Side-chain changes at the interface between an antibody Fv and a YokE-like PH domain-containing protein

The starting design is an antibody Fv that sits against strands and neighbouring loops of its target, a YokE-like PH domain-containing protein. All structures and outcomes here are computed, and none is measured experimentally. Numbering is sequential along each chain and follows no antibody scheme.

Target sequence: MNPILTAAKQLLHKEEKILSTLKCSLTGYTITHKVPYPGMLLATNQRLLFFSQYKNTFIAEFDYEKILSIETKRRIFDKKIIFYYEDEYITLGYITSSNVEAFIDLLQRNSKTSTGL

Starting design: VH: EVQLVESGGGLVQPDGSLRLSCAVSGYLSDNYVSINWIRQTPGKGLEWVASVTRNGMKVYNPSVKGRITISRDGSKNTFYLQMNSLRAEDTAVYYCAKLDKGKGTLYFSVWGQGTLVTVSS VL: DIQLTQSPSSLSASVGDRVTITCRASKSLIYDGKNYLNWYQQKPGRAPKLLIYAASTLQSGVPSRFSGSGSGTHFTLTISSLQPEDFATYYCQQTDAMAYTFGQGTKVEIK

The predicted pose of the binder on its target:
């Protein structure tokens, strides 16, 4: 089992399930100082969790209700998901998972947002 | 002038729960980034535990493995650290500290006095 | 994680002595040309107090006998003429990456 998934299962609340995962790099102004941190984003039935695996390790938690919009940007060679969390854009790039569209759909449903806003 | 005052420490049984509070007085200026909990033990020194940023992002040290939740009272400048499934290694003085940005870098500008948590063995 | 190792772990010195404490980071603390290394002072029973941020910038209200220098992975805190109130434990700390980490501390004692 992926070491991040093993660690994540120890974090889950009672009745919390991992619904989807995305291997990506996370970038945010206050959280990462605009440096992309590779890791894994886990969408659960309760919250969005990011586990870093670069330089230092940390776990970031995002409330679905605080995601105000989700954008996708498509380039020939990569795809980025950008979500607006309260007052800050969080960028997911360098996505190596093949389930990107399914993950976006799940994120939209759990946050009650639509893509492209 | 910002002041931070921790409360809620005390003696607790293993596997018990405890909620710490950090009351923030004064104005949180534009350079304010986050409120943080940092704990100190004689054996492990100072260890960063968790942050809640001014925009509500919650960030955790993996060492606390989901046993700890940081939060903020939405209507007040009070910040909380909920600690569950407490273990002997959680015995420490817990500080809240304000992370600021200045000259393009980050630092803990103001610390509270600390509150002692003792997990009886 | 970025480990910060301080040297020495403790030292004894007399009032008036020049004291130098070093901090070695396991990875460079430079981002965008700036060093994310801070120094704190802690007296027994008290909270840490910020002395220096950005490796060399003195916090307001901190006496000028304190100075910081270094870059990348090697940093020093210097007290040019030790005063009685400077007997304390000193910590370096990095904010280059979360989880933020601290050095193990350097205790400065009266000789």
């Amino acid at each position: 089992m992926n070491p991040i998934l093993t660690a994540a299962k120890q974090l889950l609340h009672k009745e919390e399930k991992i619904l989807s995962t995305l291997k990506c790099s996370l970038t945010g102004y206050t959280i990462t100082h605009k440096v992309p941190y590779p890791g894994m984003l886990l969408a659960t039935n309760q919250r969005l969790l990011f586990f870093s695996q670069y330089k230092n390790t940390f776990i970031a938690e995002f409330d679905y209700e605080k995601i105000l919009s989700i954008e996708t940007k498509r380039r020939i060679f990569d795809k980025k998901i950008i979500f607006y969390y309260e007052d800050e854009y969080i960028t997911l790039g360098y996505i190596t998972s093949s389930n990107v569209e399914a993950f976006i759909d799940l994120l939209q449903r759990n946050s009650k947002t639509s893509t492209g806003l | 002038e910002v002041q931070l005052v921790e409360s809620g420490g005390g003696l607790v049984q293993p596997d018990g729960s405890l909620r710490l509070s950090c009351a923030v007085s004064g104005y949180l200026s534009d350079n304010y980034v986050s409120i943080n909990w940092i704990r100190q033990t004689p054996g492990k020194g100072l260890e960063w535990v968790a942050s809640v940023t001014r925009n509500g992002m919650k960030v955790y040290n993996p060492s606390v493995k989901g046993r700890i939740t940081i939060s903020r009272d939405g209507s007040k400048n009070t910040f909380y650290l909920q600690m569950n499934s407490l273990r002997a290694e959680d015995t420490a003085v817990y500080y809240c500290a304000k992370l600021d940005k200045g000259k393009g870098t980050l630092y803990f500008s103001v610390w509270g006095q600390g509150t002692l948590v003792t997990v009886s063995s | 994680d970025i480990q910060l190792t301080q040297s020495p772990s403790s030292l004894s010195a007399s009032v008036g002595d020049r004291v130098t404490i070093t901090c070695r980071a396991s990875k460079s603390l430079i981002y965008d040309g700036k060093n994310y290394l801070n120094w704190y002072q802690q007296k027994p029973g008290r909270a840490p107090k910020l002395l220096i941020y950005a490796a060399s910038t003195l916090q307001s209200g901190v006496p000028s006998r304190f100075s910081g220098s270094g870059s990348g992975t090697h940093f020093t805190l210097t007290i040019s003429s030790l005063q009685p109130e400077d007997f304390a434990t000193y910590y370096c700390q990095q904010t280059d990456a979360m989880a933020y980490t601290f050095g193990q501390g350097t205790k400065v004692e009266i000789k």

In CDR-H2, heavy K58 and Y60 pair backbone to backbone with target E61 and I59, while heavy M57 and V59 pack against hydrophobic side chains. Light D1 and CDR-L3 meet the target loop from K55 to T57, and light Y31 and heavy L106 rest on target H33. Each design is built from, and compared with, the best one so far, called the parent sequence.

The first design combines heavy K101M with light A97T. Heavy K101 grazes target Y29, while light A97 packs against target K55 and N56 and hydrogen-bonds to the latter through its backbone. Predicted affinity is lower. The methionine packs on target Y29, but the threonine lies against target Y37 instead of the loop, so its branched side chain may fit poorly there.

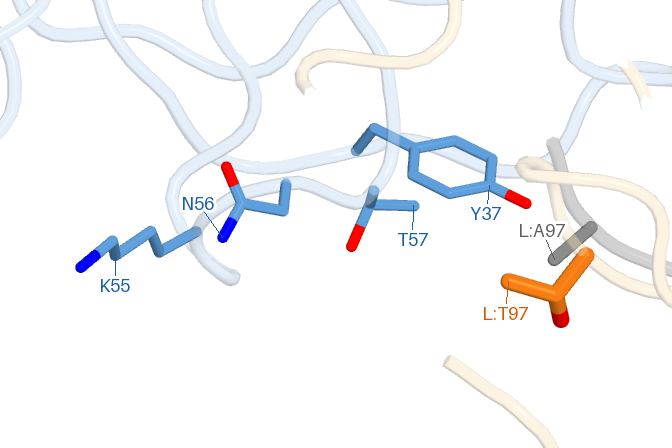
Light A97T with target Y37, K55, N56 and T57, showing the old side chain in gray, the new one in orange and target residues in blue. In every panel, a dashed line is a polar contact in that particular model; only those that persist from model to model count as bonds in the text.

The second design carries heavy G56R with light Y31L and D96L. The glycine lightly touches target K66 and Y85, the tyrosine packs on target H33 and V35 and bonds to the H33 backbone, and the aspartate forms a salt bridge with target K55. Predicted affinity falls sharply, and no reliable pose emerges. Leucine can make neither polar interaction, and arginine may crowd the glycine site, but these effects cannot be separated.

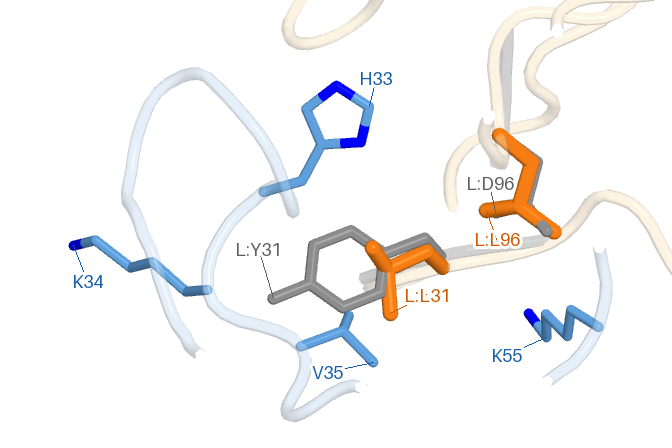
Light Y31L and D96L, overlaid on the parent pose, with target H33, K34, V35 and K55.

Next come heavy V59E, heavy L106F and light Y100L. The valine packs on target I31 and F58, the leucine on target H33, and the tyrosine brushes target H33 and N56. The result is much lower predicted affinity and an uncertain placement. One plausible cause is the cost of putting a charge against a hydrophobic patch.

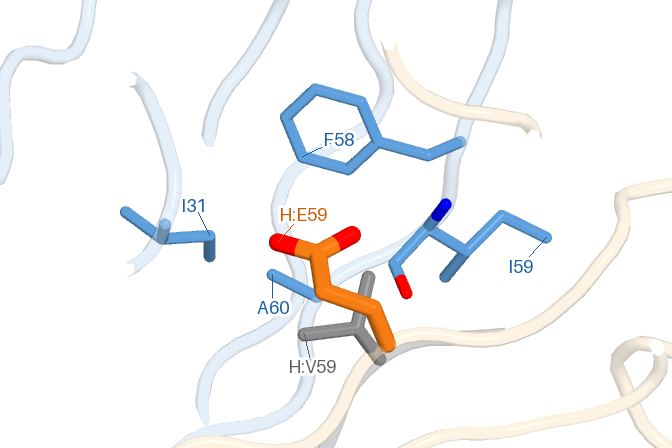
Heavy V59E, overlaid on the parent pose, with target I31, F58, I59 and A60.

The fourth design pairs heavy V33I, at a residue packed on target T30, with light A99N, where the backbone hydrogen-bonds to target N56 and T57. Predicted affinity is higher, and this becomes the parent sequence. Both new residues only graze those same partners, so the contacts do not explain the gain.

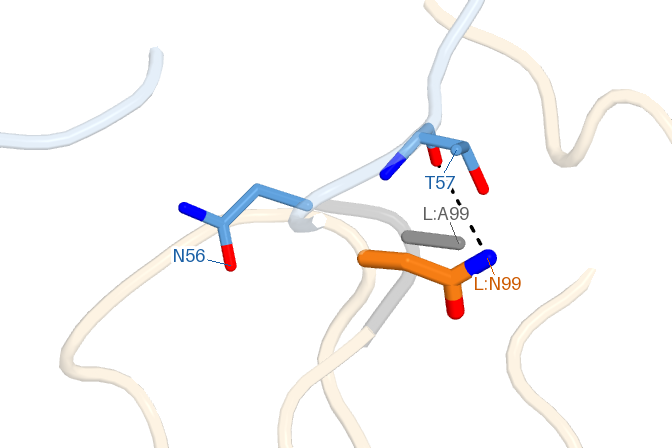
Light A99N with target N56 and T57.

Light Y31R, N99Q and Y100L make up the fifth design. Light Y31 now packs on target H33, while N99 skims target N56 and T57, and Y100 skims target T32. Predicted affinity is essentially unchanged, and the parent is kept. The arginine packs on target V35, the glutamine on target T57, and the leucine makes no lasting contact. Heavy K58 gains packing on target E61 as light A97 loses it on target N56, so gains and losses may cancel.

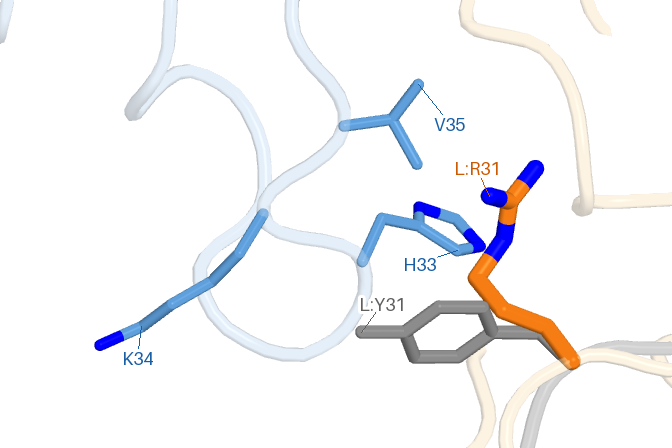
Light Y31R with target H33, K34 and V35.

In the sixth design, heavy V59S replaces the valine lying on target F58, and light Y100F alters the tyrosine that brushes target T32. Predicted affinity drops steeply, with no dependable pose. The tyrosine loses only a hydroxyl, so the likelier cause is that small, polar serine covers the target's aromatic ring poorly.

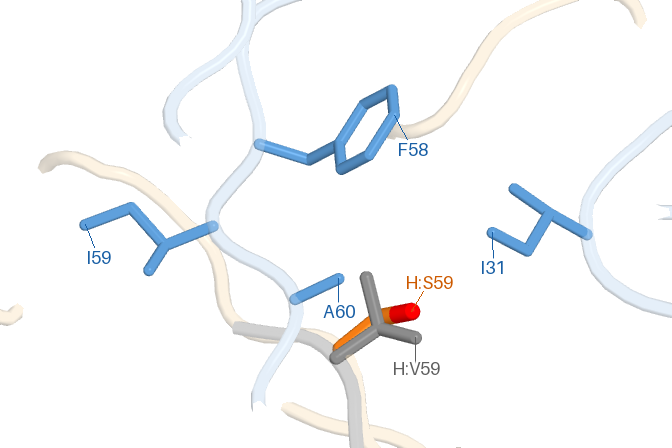
Heavy V59S, overlaid on the parent pose, with target I31, F58, I59 and A60.

Heavy V59T then joins light N99D and Y100N, changing the same contact with target F58 and the faint ones with target N56, T57 and T32. The complex cannot be placed with confidence, and predicted affinity is far lower. Threonine has nearly the shape of valine, which suggests that polarity itself is unwelcome here, although the light-chain changes may contribute.

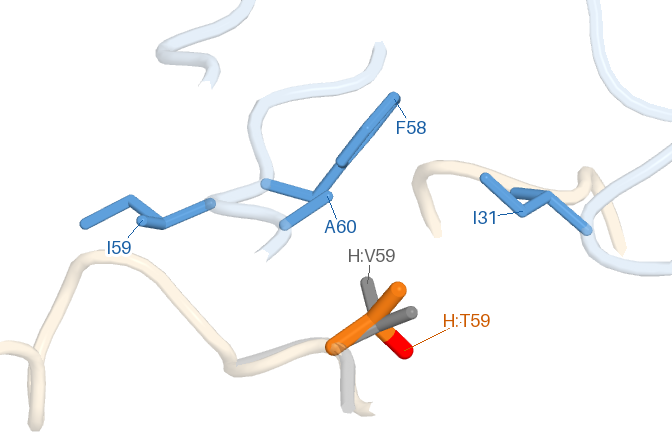
Heavy V59T, overlaid on the parent pose, with target I31, F58, I59 and A60.

The eighth design changes two neighbours, with heavy V59W at the contact with target F58 and heavy Y60T at the backbone pairing with target I59. Predicted affinity is much lower, and the pose is unresolved. Tryptophan is hydrophobic but may be too bulky to let the two backbones meet; losing the tyrosine could also matter.

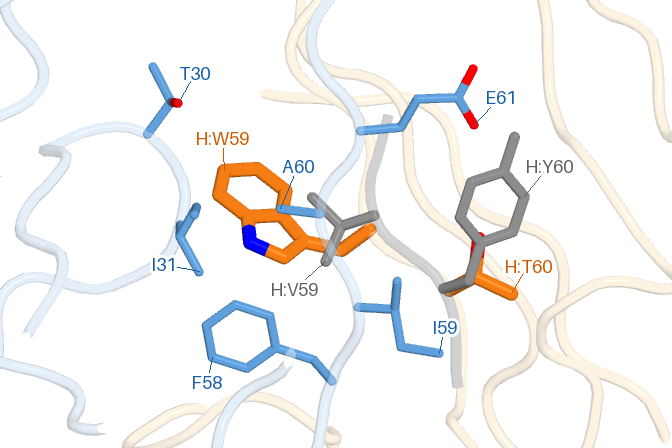
Heavy V59W and Y60T, overlaid on the parent pose, with target T30, I31 and F58 to E61.

The ninth design introduces heavy K101S, heavy G104D and light D96Y. Neither heavy residue has a persistent target contact in the parent, and light D96 only grazes target T32, H33 and Y37. Predicted affinity rises, and all three changes are carried forward. Heavy D104 forms a salt bridge with target K34, heavy S101 brushes target Y29, and light Y96 makes no stable contact. Heavy N55, M57 and K58 gain packing on target E86, Y85 and E61, while light A97 loses it on target N56. The new charge pair and closer CDR-H2 packing may both help.

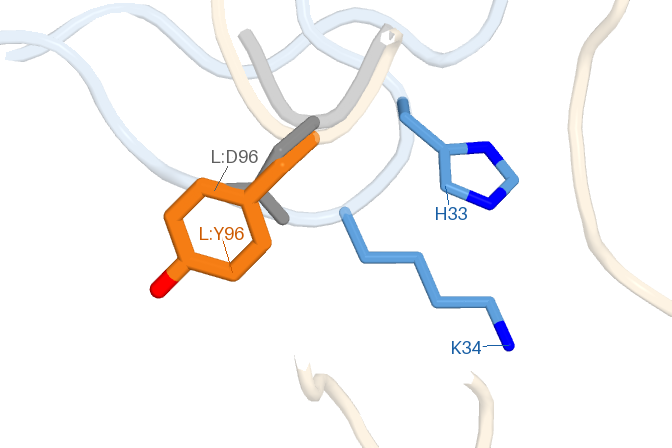
Light D96Y with target H33 and K34.

Heavy V59D, heavy L106I and light Y36N follow. The valine packs on target I31 and F58, while the other two residues pack on target H33, to which the tyrosine also hydrogen-bonds. A large fall in predicted affinity results, without a credible pose. Aspartate probably suits the hydrophobic patch no better than glutamate, and the shorter asparagine may not reach the histidine.

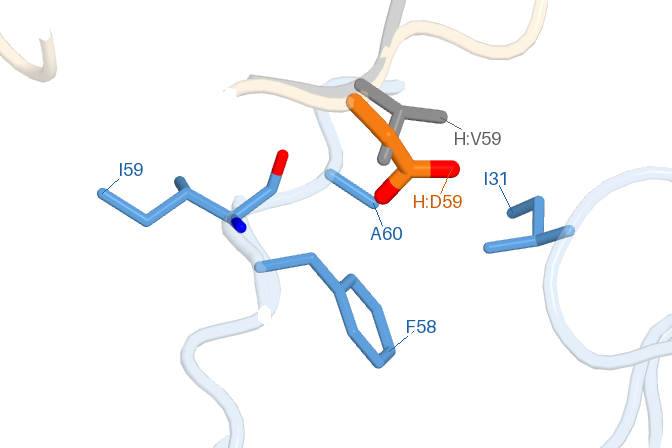
Heavy V59D, overlaid on the parent pose, with target I31, F58, I59 and A60.

The eleventh design makes heavy I33V, heavy S101T and light N99A. The isoleucine packs on target Y29 and T30, the serine brushes target Y29, and the asparagine brushes target T57. Predicted affinity is lower. The threonine gains a hydrogen bond to target Y29, but the valine keeps only T30, and the alanine just skims target N56 and T57. Undoing the fourth design's changes may cost more than the new bond returns.

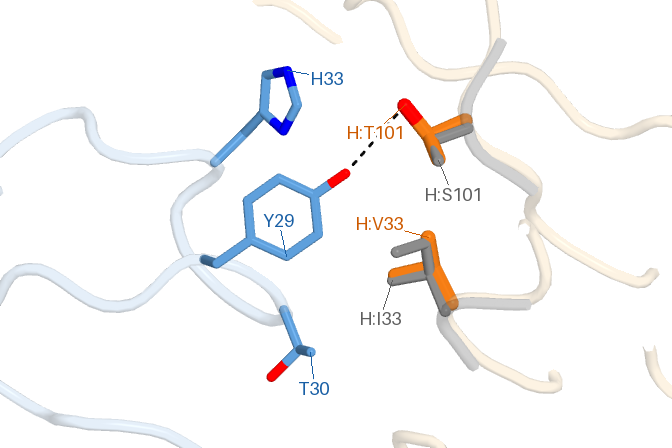
Heavy I33V and S101T with target Y29, T30 and H33.

Heavy I33V appears again with heavy D104G and light N99P, at residues that respectively pack on target Y29 and T30, form the salt bridge with target K34 and graze target T57. Here predicted affinity is far lower. The valine retains only target T30, the glycine loses the bridge, and the proline packs on target T57. The lost charge pair is a likely contributor, and proline, which lacks a backbone NH, may also constrain CDR-L3.

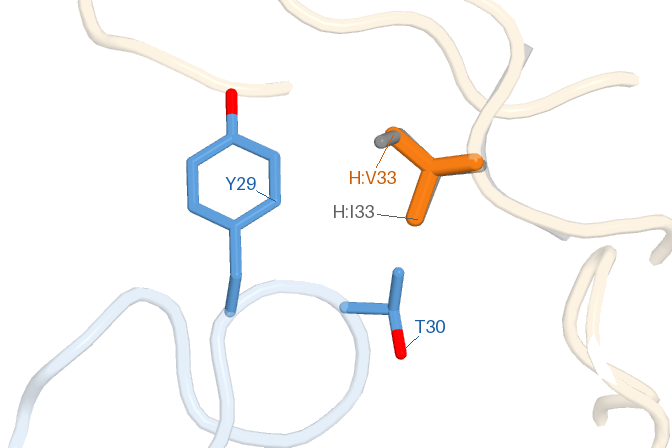
Heavy I33V with target Y29 and T30.

The thirteenth design couples heavy T53S, at a residue packed on target T30, with heavy S101I, at one that lightly touches target Y29. Predicted affinity declines markedly. The new serine scarcely reaches target T30, although the isoleucine packs on target Y29 and light N99 gains a backbone bond with target T57. Heavy position 53 may need its nonpolar bulk, and position 101 may favor a small residue despite the added contact.

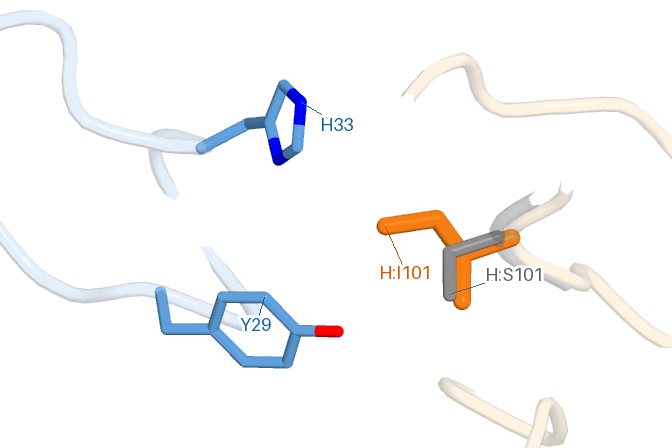
Heavy S101I with target Y29 and H33.

The fourteenth design brings together heavy T53L, heavy K103E and light A97G. The threonine packs on target T30, the lysine has no lasting contact, and the alanine grazes target Y37. With higher predicted affinity, this becomes the parent sequence. The leucine packs on target Y29, the glutamate makes no stable contact, and the glycine skims target Y37 and N56. Heavy R54 gains a salt bridge with target E88, heavy N55 moves from target E86 to E88, and heavy M57 reaches target A60, while heavy I33 loses its packing on target Y29 and T30. A better-seated CDR-H2 may explain the gain, though no change is isolated.

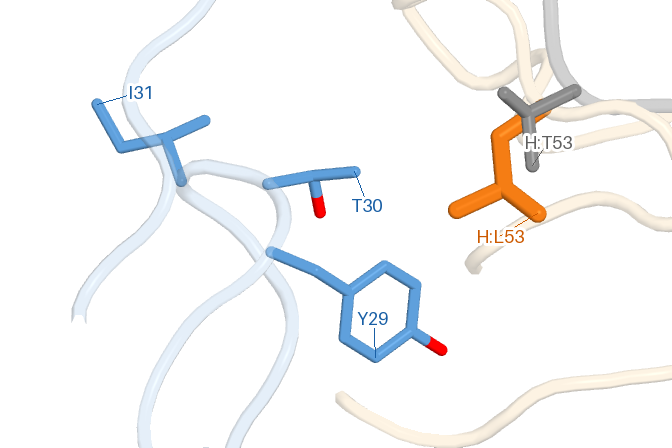
Heavy T53L with target Y29, T30 and I31.

Heavy I33Y, L53A and Y60I come next. The isoleucine now grazes target T30 and T32, the leucine packs on target Y29, and the tyrosine pairs with the backbone of target I59. Predicted affinity is much lower. The backbone pairing survives, but neither heavy Y33 nor A53 holds a contact, and heavy M57 leaves target A60. New contacts, including a salt bridge from heavy R54 to target D87, apparently do not compensate. Alanine is probably too short to cover target Y29.

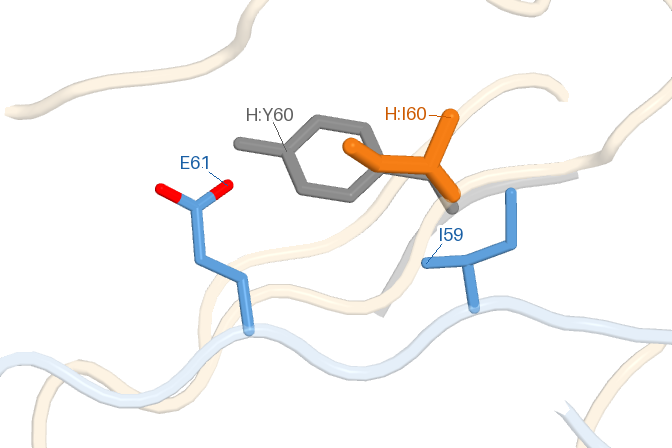
Heavy Y60I with target I59 and E61.

The sixteenth design combines heavy N55F, heavy S101L and light M98F. The asparagine bonds to the backbone of target Y29 and packs on target E88, and the serine packs on target T32. The methionine lies against target Y29, Y37 and F58, its backbone bonded to target N56. Predicted affinity falls a long way, leaving no trustworthy pose. Phenylalanine cannot supply the asparagine's hydrogen bond, and a rigid ring may not fit where flexible methionine does.

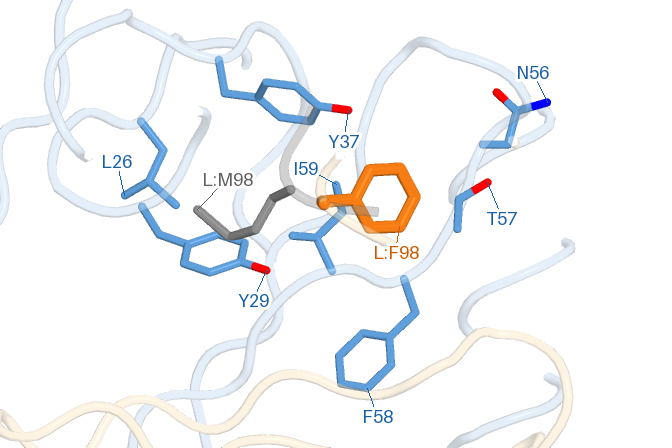
Light M98F, overlaid on the parent pose, with target L26, Y29, Y37 and N56 to I59.

The fourteenth design is the best overall, with a confidently modelled interface and far higher predicted affinity than the start. It carries heavy V33I, T53L, K101S, K103E and G104D, and light D96Y, A97G and A99N.

Final design: VH: EVQLVESGGGLVQPDGSLRLSCAVSGYLSDNYISINWIRQTPGKGLEWVASVLRNGMKVYNPSVKGRITISRDGSKNTFYLQMNSLRAEDTAVYYCAKLDSGEDTLYFSVWGQGTLVTVSS VL: DIQLTQSPSSLSASVGDRVTITCRASKSLIYDGKNYLNWYQQKPGRAPKLLIYAASTLQSGVPSRFSGSGSGTHFTLTISSLQPEDFATYYCQQTYGMNYTFGQGTKVEIK

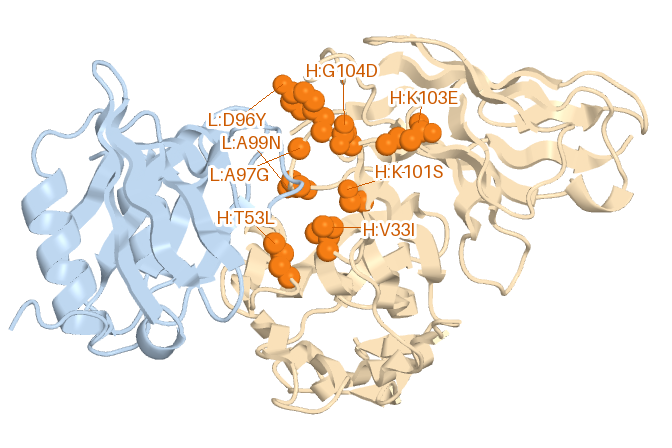
The whole final complex, with the target in pale blue, the binder in pale orange and side chains that differ from the start as orange spheres.

The predictions favor a binder that pairs with the target strand at I59 and E61 through heavy Y60 and K58, and covers target Y29 and F58 with aliphatic side chains: heavy L53, M57 and V59, and light M98. Around this core, heavy R54 offers a positive charge to target E88, heavy N55 bonds to the backbone of target Y29, and light D1 and N99 hydrogen-bond to the target loop from K55 to T57. Light Y31, Y36 and Y96 pack on target V35. Small residues appear to suit heavy 101 and light 97. An acid at heavy 104 may also help, although its bridge to target K34 is not among the final model's main contacts. The predictions disfavor shortening heavy 53 and, most consistently, placing polar, charged or bulky residues at heavy 59, though each such change was made alongside others.